The target was a bacterial tautomerase enzyme, or possibly one domain of it: MPLIQVDAPLGDLDKSKQDALMSQLSNAVLTAEGAPLASAGAQSLVWAHFNEKPQGTFYVGGVPLDKPPFRIAVTTPQGALSDETRTSLVAEIGRIVDDFVGPHEDRLNHWAMLYEVTDGGWAGAGQIFRLGDIQKAMDITAA

The starting design was an 85-residue helical minibinder: SFAQILRYLQRLLAQLENLEYSEANLRQYLEEFYEMLEQLYEYYDENDDDDDDDREQIEQIFQVIERAIQIVEQKLEEYEDDDNQ

A model of the two together, with the target as the first chain:
């Protein structure tokens, strides 16, 4: 049950590229959590936001850039990822971002930031969602 | 229900046709589709006496999964051709 947030300047990606990027990032995170991609339950519980900000409001080294790096934040429940799956996930995110914006010669084209919500801190419809119930709803099989 | 499964898979098929996927996504989908096909064959064999309505929906599910496999395999061939440098 992840949330994916991408911060990018308004107009840097057209709508069709945004849709493809967000689909590929969503599937990368589902795979890292061990969820089947063809599961309706898993797909309903991966949420993603493409956050466009005004042009000229992204700073590196205190200066605005025309082609700033993207910020990608992935939030998962505590215990949903391991050191191994985090490593695989950030590698896949890097490949995906390179395909959409190309590698930069002199700097990174993105940061990937991985957050965890403490078990018992994720809620919806007035109910707390625990990791085991989340994973069952996403068709994740216990090892 | 089989009707809900069929409706979801038809929507997924349209997504596979219209969205750009990474090689890793496509390989994962392909593996999952073959597993689904195998499970559906086992169900069909064990439930030969089932309602005619269920059998028709199961047959449509087979067709959608097979089309999805064809699309994914075709897209993966494009990646293999591009790797020749």
């Amino acid at each position: 049950m992840p949330l994916i947030q991408v911060d990018a300047p308004l107009g840097d990606l057209d709508k069709s590229k945004q849709d493809a990027l967000m689909s590929q990032l969503s599937n990368a995170v589902l795979t890292a959590e061990g969820a089947p991609l063809a599961s309706a339950g898993a797909q309903s519980l991966v949420w993603a936001h493409f956050n466009e900000k005004p042009q000229g409001t992204f700073y590196v080294g205190g200066v605005p850039l025309d082609k700033p790096p993207f910020r990608i934040a992935v939030t998962t429940p505590q215990g949903a990822l391991s050191d191994e799956t985090r490593t695989s996930l950030v590698a896949e995110i890097g490949r995906i971002v390179d395909d959409f914006v190309g590698p930069h010669e002199d700097r990174l084209n993105h940061w990937a930031m991985l957050y965890e919500v403490t078990d018992g801190g994720w809620a919806g419809a007035g109910q707390i969602f625990r990791l085991g119930d989340i994973q069952k709803a996403m068709d994740i099989t216990a090892a | 229900s089989f009707a809900q499964i069929l409706r979801y898979l038809q929507r997924l098929l349209a997504q596979l046709e219209n969205l750009e996927y990474s090689e890793a996504n496509l390989r994962q989908y392909l593996e999952e589709f073959y597993e689904m096909l195998e499970q559906l064959y086992e169900y069909y064999d064990e439930n030969d006496d089932d309602d005619d309505d269920d059998r028709e929906q199961i047959e449509q599910i087979f067709q959608v999964i097979e089309r999805a496999i064809q699309i994914v395999e075709q897209k993966l061939e494009e990646y293999e051709d591009d790797d020749n440098q």

The site on the target ran along a helix from Asp19 to Thr31, through a loop from Ala35 to Ser39, and on to Ala40 and Gln43, with Glu92 and Ile96 contributed by another helix. The binder faced it with its first two helices and the loop between them. All structures and effects on binding described here came from prediction, and none from experiment. Each round mutated the binder that was best so far, the baseline.

## Round 1

Glu20→Leu, Asn25→Ile and Tyr29→Phe were made together. Loop residue Glu20 had hydrogen-bonded through its backbone to target Gln24, while Asn25 and Tyr29, in helix 2, lay against target Asn27 and Leu37, respectively. Against the baseline, the variant likely lost heavily on binding. It could not be placed reliably on the target. Removing polar groups may have hurt, but no single mutation could be blamed.

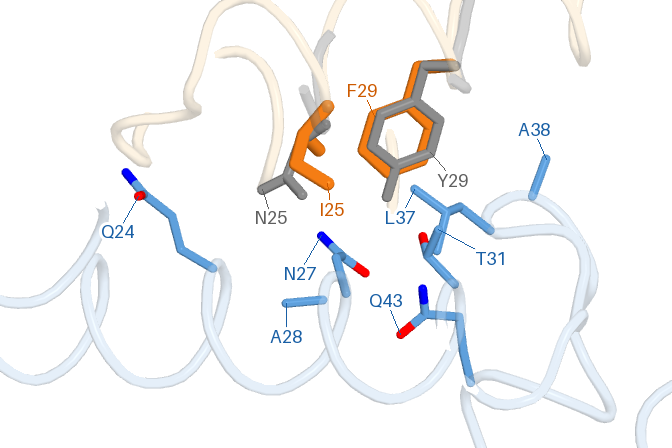
Asn25→Ile and Tyr29→Phe near target Asn27 and Leu37, with old side chains gray, new ones orange and target residues blue. Throughout, dashed lines are the polar contacts of just the one model drawn; the text counts only contacts that most of the models share.

## Round 2

Next came Leu12→Ile, Glu20→Pro and Glu32→His. Leu12, in helix 1, had rested on target Ala38. Glu32, in helix 2, had lain against target Pro36 and Leu37 and hydrogen-bonded to the backbone of Leu37 and Ala38. The variant was predicted to lose much of its affinity. No dependable binding mode emerged, perhaps partly because histidine imitates a carboxylate poorly.

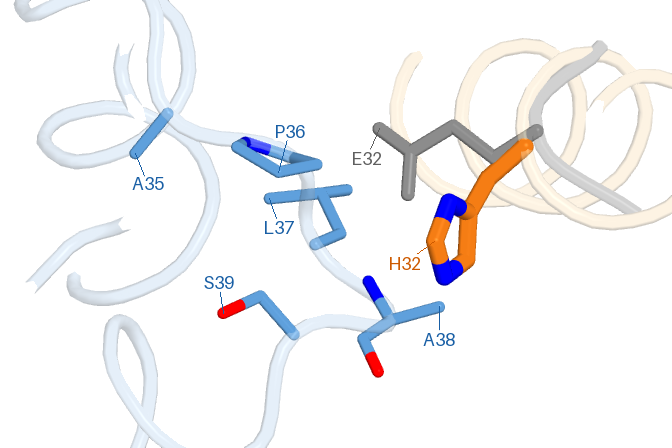
Glu32→His, laid onto the baseline's pose, beside target Pro36, Leu37 and Ala38.

## Round 3

Glu20→Pro was then tried alone, at the residue whose backbone bonded to target Gln24. The model said it weakened the interface, and the binder's placement was uncertain. Proline restricts a loop's conformation, but the contacts did not explain the result.

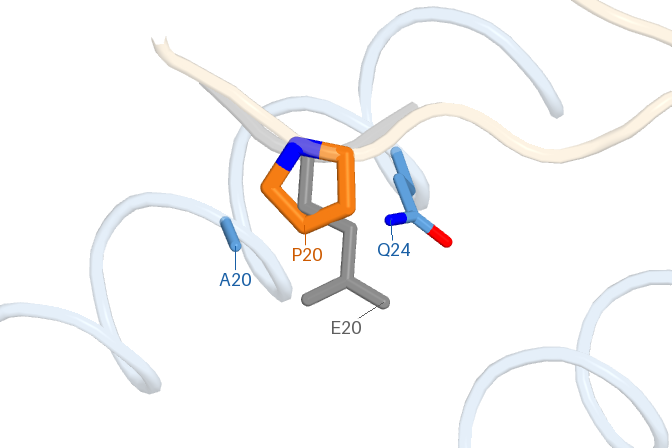
Glu20→Pro beside target Ala20 and Gln24.

## Round 4

Glu32→Ala removed the side chain that reached the backbone of target Leu37 and Ala38. The predicted interface was much less stable, with no convincing bound arrangement. A carboxylate is a good acceptor for exposed backbone NH groups, so this lone mutation suggested that Glu32 anchored the binder to the target loop.

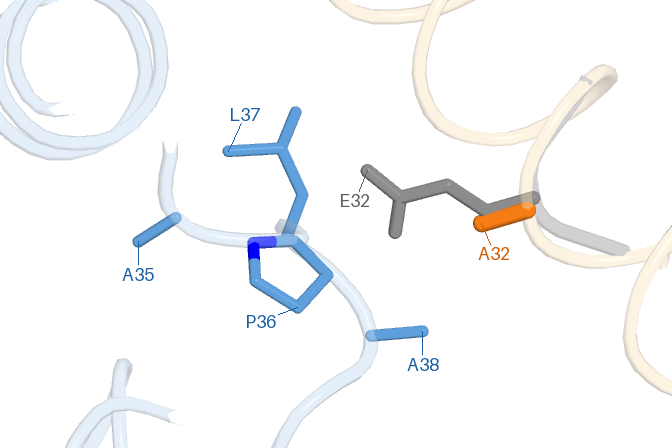
Glu32→Ala, laid onto the baseline's pose, facing target Ala35 to Ala38.

## Round 5

Leu19→Ile, Gln28→Asn and Glu32→Tyr were combined. Loop residue Leu19 had only grazed target Asp19 and Ser23, while Gln28 sat beside Glu32 on target Leu37. The variant's computed hold was far looser than the baseline's, and its position was unresolved. Losing the carboxylate could have been enough, though the other mutations may have contributed.

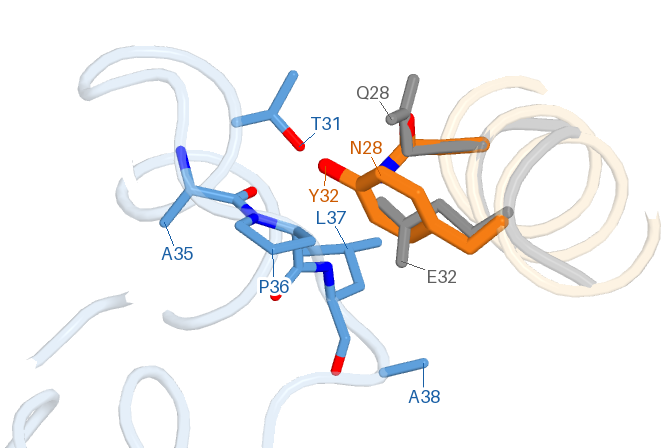
Glu32→Tyr and Gln28→Asn, laid onto the baseline's pose, near target Thr31 and Leu37.

## Round 6

Tyr21→Phe altered a loop residue that brushed target Ser23, Gln24 and Asn27, while Gln28→Leu and Glu32→Asp altered the pair on target Leu37. The variant likely lost to the baseline by a wide margin. It had no trustworthy pose. Aspartate keeps the charge but is one methylene shorter, so reach may have mattered, although this was not tested separately.

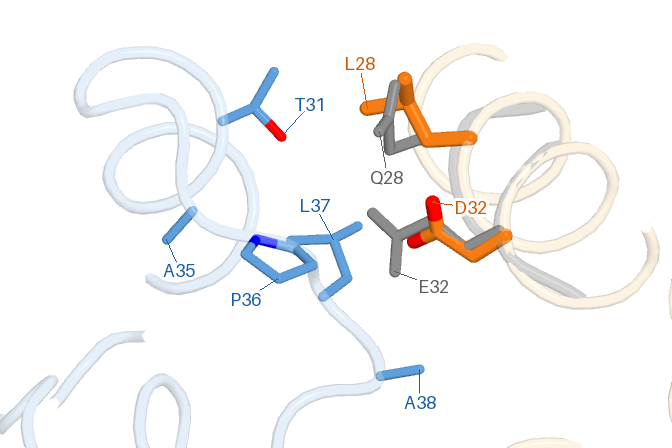
Glu32→Asp and Gln28→Leu, laid onto the baseline's pose, near target Thr31, Pro36 and Leu37.

## Round 7

This round made Ser22→Gln, Ala24→Asn and Tyr29→Asn. Ser22 had hydrogen-bonded to target Glu92, which Ala24 just skimmed, and Tyr29 had covered target Leu37. A large drop in affinity was predicted, and the binder found no clear seat. One possible cause was that a small amide covers a leucine less well than a ring does.

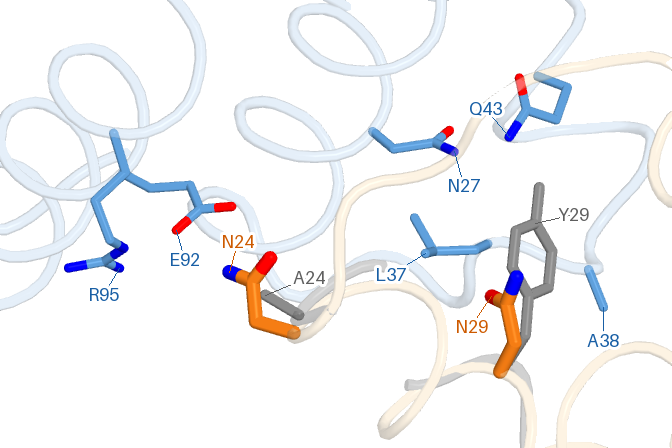
Tyr29→Asn and Ala24→Asn, laid onto the baseline's pose, with target Asn27, Leu37 and Glu92.

## Round 8

Leu12→Ala trimmed the helix 1 side chain resting on target Ala38. The model said this greatly weakened the interface, and gave no reliable complex. Leucine's bulk was probably needed to meet so small a partner, or to brace the binder's own helices.

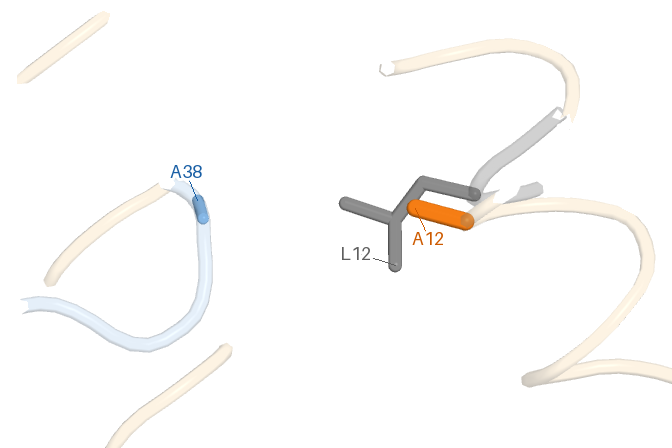
Leu12→Ala opposite target Ala38.

## Round 9

Tyr21→Ser, Gln28→Val and Glu32→Trp revisited the light contact near target Ser23 and the pair on target Leu37. The modelled interface was far less stable, and the pose was in doubt. Tryptophan cannot accept backbone hydrogen bonds as glutamate does, which may have accounted for part of the loss.

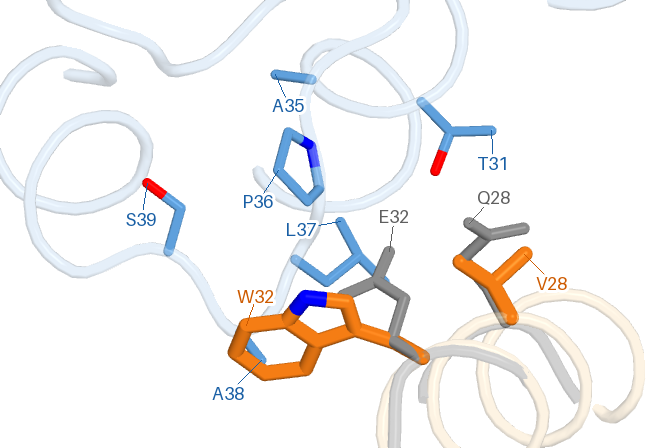
Glu32→Trp and Gln28→Val, laid onto the baseline's pose, against target Thr31 and Ala35 to Ser39.

## Round 10

Asn25→Gln added a methylene to the residue lying against target Asn27. The predicted hold was much firmer, and this variant became the baseline. Gln25 hydrogen-bonded to the backbone of target Gln24 and nestled against Gln24, Asn27 and Leu37. Elsewhere, binder Leu19 settled onto target Asp19, and binder Gln28 bonded to target Thr31. The extra length apparently brought the amide within reach of the target helix.

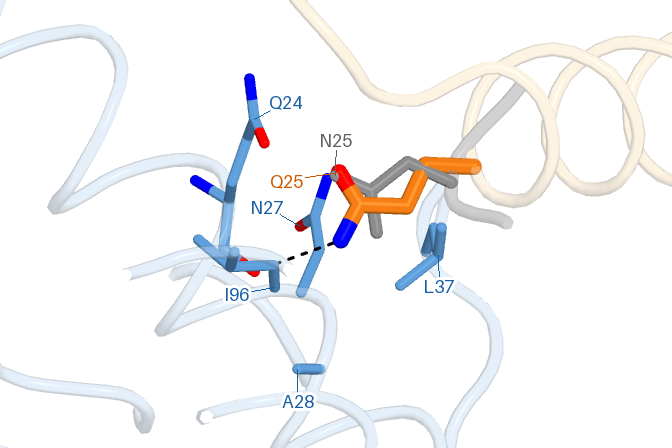
Asn25→Gln among target Gln24, Asn27 and Leu37.

## Round 11

Gln25→Tyr put a ring in place of the amide bonded to the backbone of target Gln24. Against the new baseline, it likely lost badly on binding. No credible pose remained, presumably because a rigid phenol could not reproduce glutamine's hydrogen-bonding geometry.

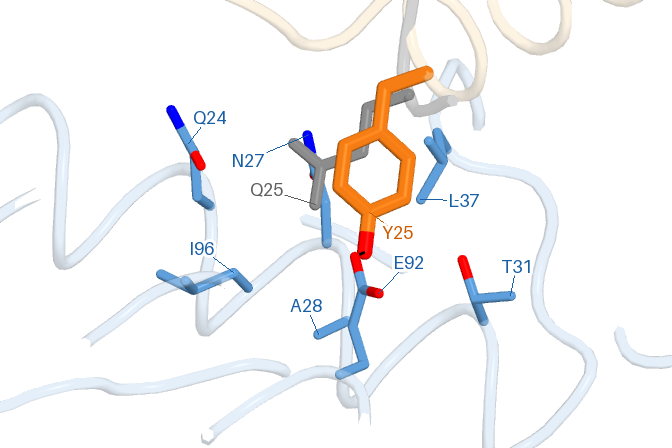
Gln25→Tyr near target Gln24, Asn27 and Glu92.

## Round 12

Tyr8→Phe, Glu20→Pro and Ala24→Ser came together. Tyr8, in helix 1, had lain across target Ala38, Ser39 and Ala40 and hydrogen-bonded to the Ala38 backbone. Glu20 had its backbone bond to target Gln24, and Ala24 had no consistent contact. The variant was predicted to gain affinity, and all three mutations entered the baseline.

Phe8 gave up the hydrogen bond but kept its packing and added target Gln43. Pro20 retained the backbone bond and leaned on target Ala20, while Ser24 grazed target Glu92. Binder Tyr21 gained a bond to target Ser23, and Gln25 left target Leu37. Broader nonpolar contact may have helped, but the credit could not be divided. Since Pro20 alone had been unfavorable in round 3, its effect may have depended on its neighbors.

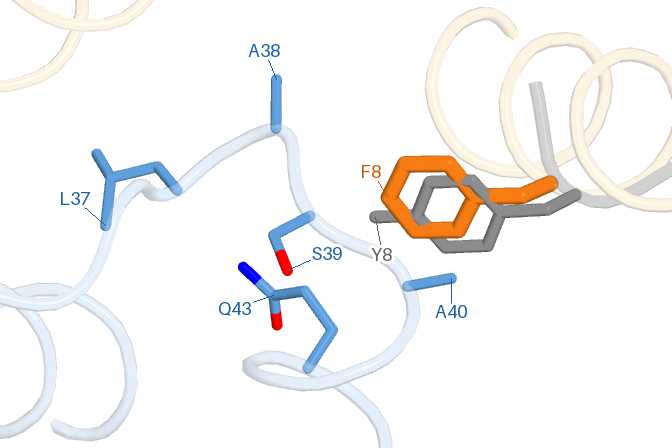
Tyr8→Phe over target Ala38, Ser39, Ala40 and Gln43.

## Round 13

Gln15→Lys, Ser22→Pro and Asp83→Arg followed. Ser22 by now only brushed target Gln24 and Glu92, and neither Gln15 in helix 1 nor Asp83 in helix 3 made lasting contact. The model said the set strengthened the interface, so it was carried forward.

Pro22 packed against target Gln24, Lys15 lightly met target Ser23 and Gln43, and Arg83 stayed clear. Binder Gln25 traded its packing on target Gln24 for a hydrogen bond to Asn27. A stiffer loop was one possible explanation, as was reduced negative charge on a very acidic binder.

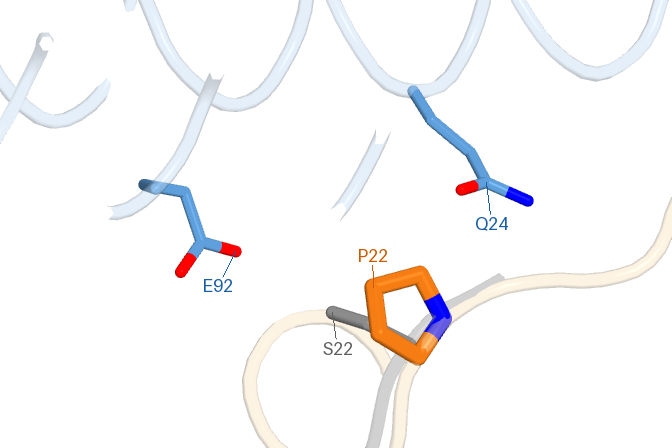
Ser22→Pro with target Gln24 and Glu92.

## Round 14

Gln25→Tyr was tried again, now that the glutamine bonded to both target Asn27 and the Gln24 backbone. The predicted interface was much less stable. This time a pose held, with Tyr25 against target Asn27, Ala28 and Glu92 and hydrogen-bonded to Glu92. These contacts seemingly could not compensate for the amide's bonds to the target helix.

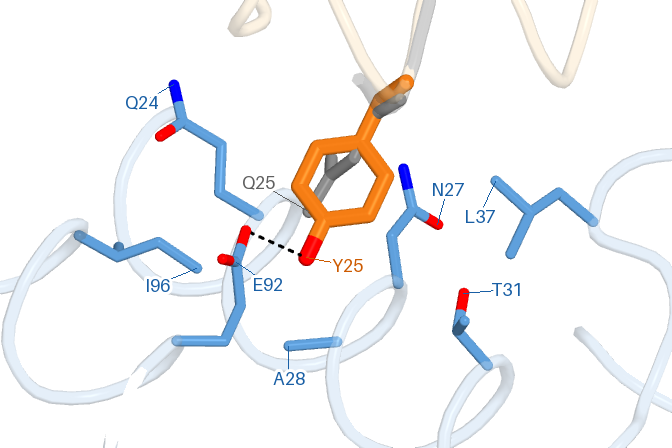
Gln25→Tyr among target Gln24, Asn27, Ala28 and Glu92.

## Round 15

Glu38→Arg and Glu42→Gln in helix 2, with Asp54→Thr in helix 3, replaced acids that had no regular target contact. The computed hold was about as firm as before, and the baseline stayed. The new residues were also clear of the target, suggesting that charge at these positions mattered little.

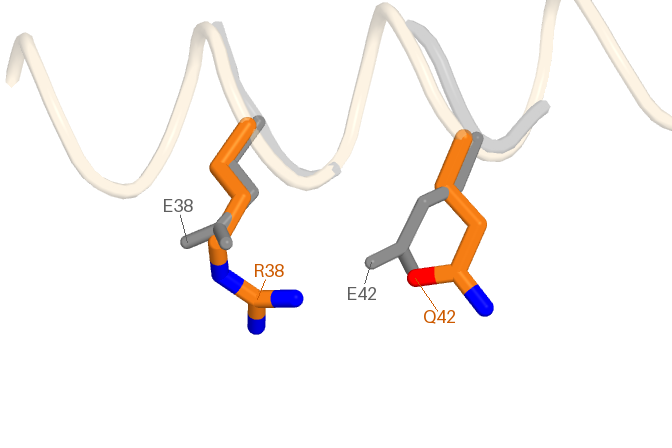
Glu38→Arg and Glu42→Gln, with no target residue close enough to draw.

## Round 16

Asp45→Arg in helix 2, and Glu73→Gln and Tyr79→His in helix 3, also changed residues outside the interface. The variant likely tied with the baseline on binding and was not kept. None of the replacements engaged the target, which probably explained the tie.

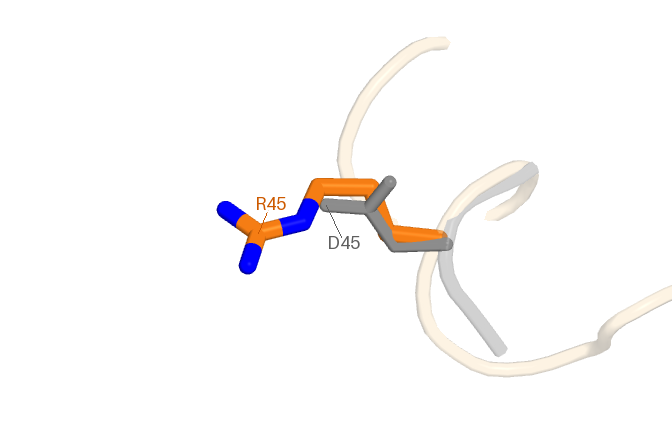
Asp45→Arg, with no target residue near enough to show.

## Round 17

Phe8→Trp, Gln28→Ser and Glu32→Ala were combined. Phe8 had covered target Ala38 to Ala40 and Gln43, Gln28 had bonded to target Thr31 and touched Leu37, and Glu32 had gripped the target loop's backbone. The variant was expected to lose a great deal of affinity.

Trp8 lay on target Ala40, Gln43 and Ser44, having left Ala38 and Ser39. Ser28 kept target Leu37 but lost the Thr31 bond, and Ala32 merely touched target Ala38. Binder Tyr29 picked up packing on target Asn27. Given round 4, the missing carboxylate was a likely contributor.

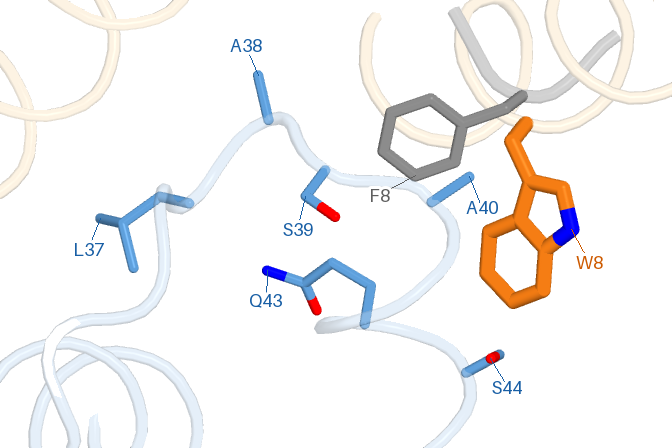
Phe8→Trp beside target Ala38, Ala40, Gln43 and Ser44.

## Round 18

Phe8→Leu, Lys15→Thr and Glu32→Lys changed the ring over target Ala38 to Ala40, the light contact with target Ser23 and Gln43, and the acid on the target loop. The model said the interface was severely weakened, and could not place the binder with confidence. Lysine offers a donor where an acceptor seemed necessary, though losing the ring may also have hurt.

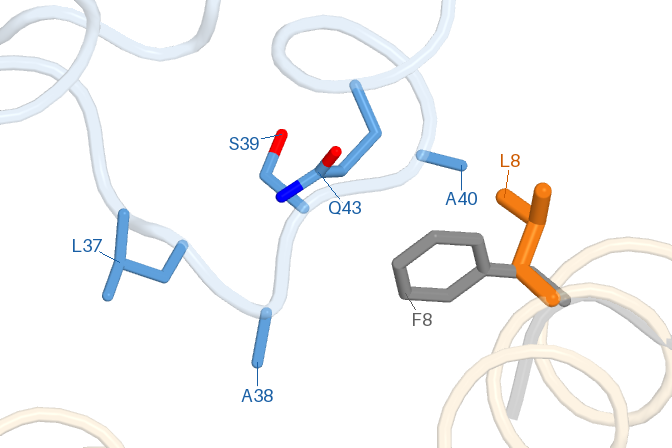
Phe8→Leu, laid onto the baseline's pose, over target Ala38, Ser39, Ala40 and Gln43.

## What this target wants

The best design was the baseline set in round 13: SFAQILRFLQRLLAKLENLPYPESQLRQYLEEFYEMLEQLYEYYDENDDDDDDDREQIEQIFQVIERAIQIVEQKLEEYEDDRNQ

It carried Tyr8→Phe, Gln15→Lys, Glu20→Pro, Ser22→Pro, Ala24→Ser, Asn25→Gln and Asp83→Arg. It was predicted to bind far better than the start, with a confidently modelled interface.

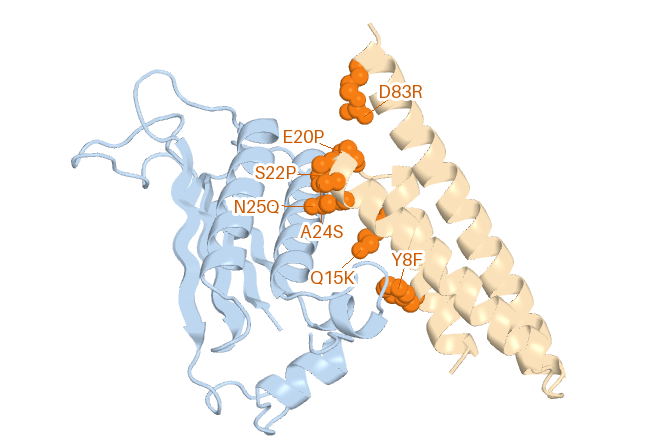
The final complex, with the target pale blue, the binder pale orange and side chains that differ from the start as orange spheres.

The predictions favored glutamate at binder position 32, bonding to the backbone of target Leu37 and Ala38, and glutamine at 25, bonding to target Asn27 and the Gln24 backbone. Around these, they favored nonpolar cover for the target loop, with leucine at 12 supported by a single mutation. Phe8, Tyr29 and Phe33 also met target Ala38, and Gln28 bonded to target Thr31, but none of these was tested alone. The binder's Leu19–Pro20–Tyr21–Pro22 loop fitted along the target helix from Asp19 to Gln24, although its prolines were favored only alongside other mutations.

The predictions argued against shrinking Leu12, putting tyrosine at 25, or replacing Glu32, since every variant lacking that glutamate fared far worse. Changing surface charge away from the site, as in rounds 15 and 16, brought no predicted benefit.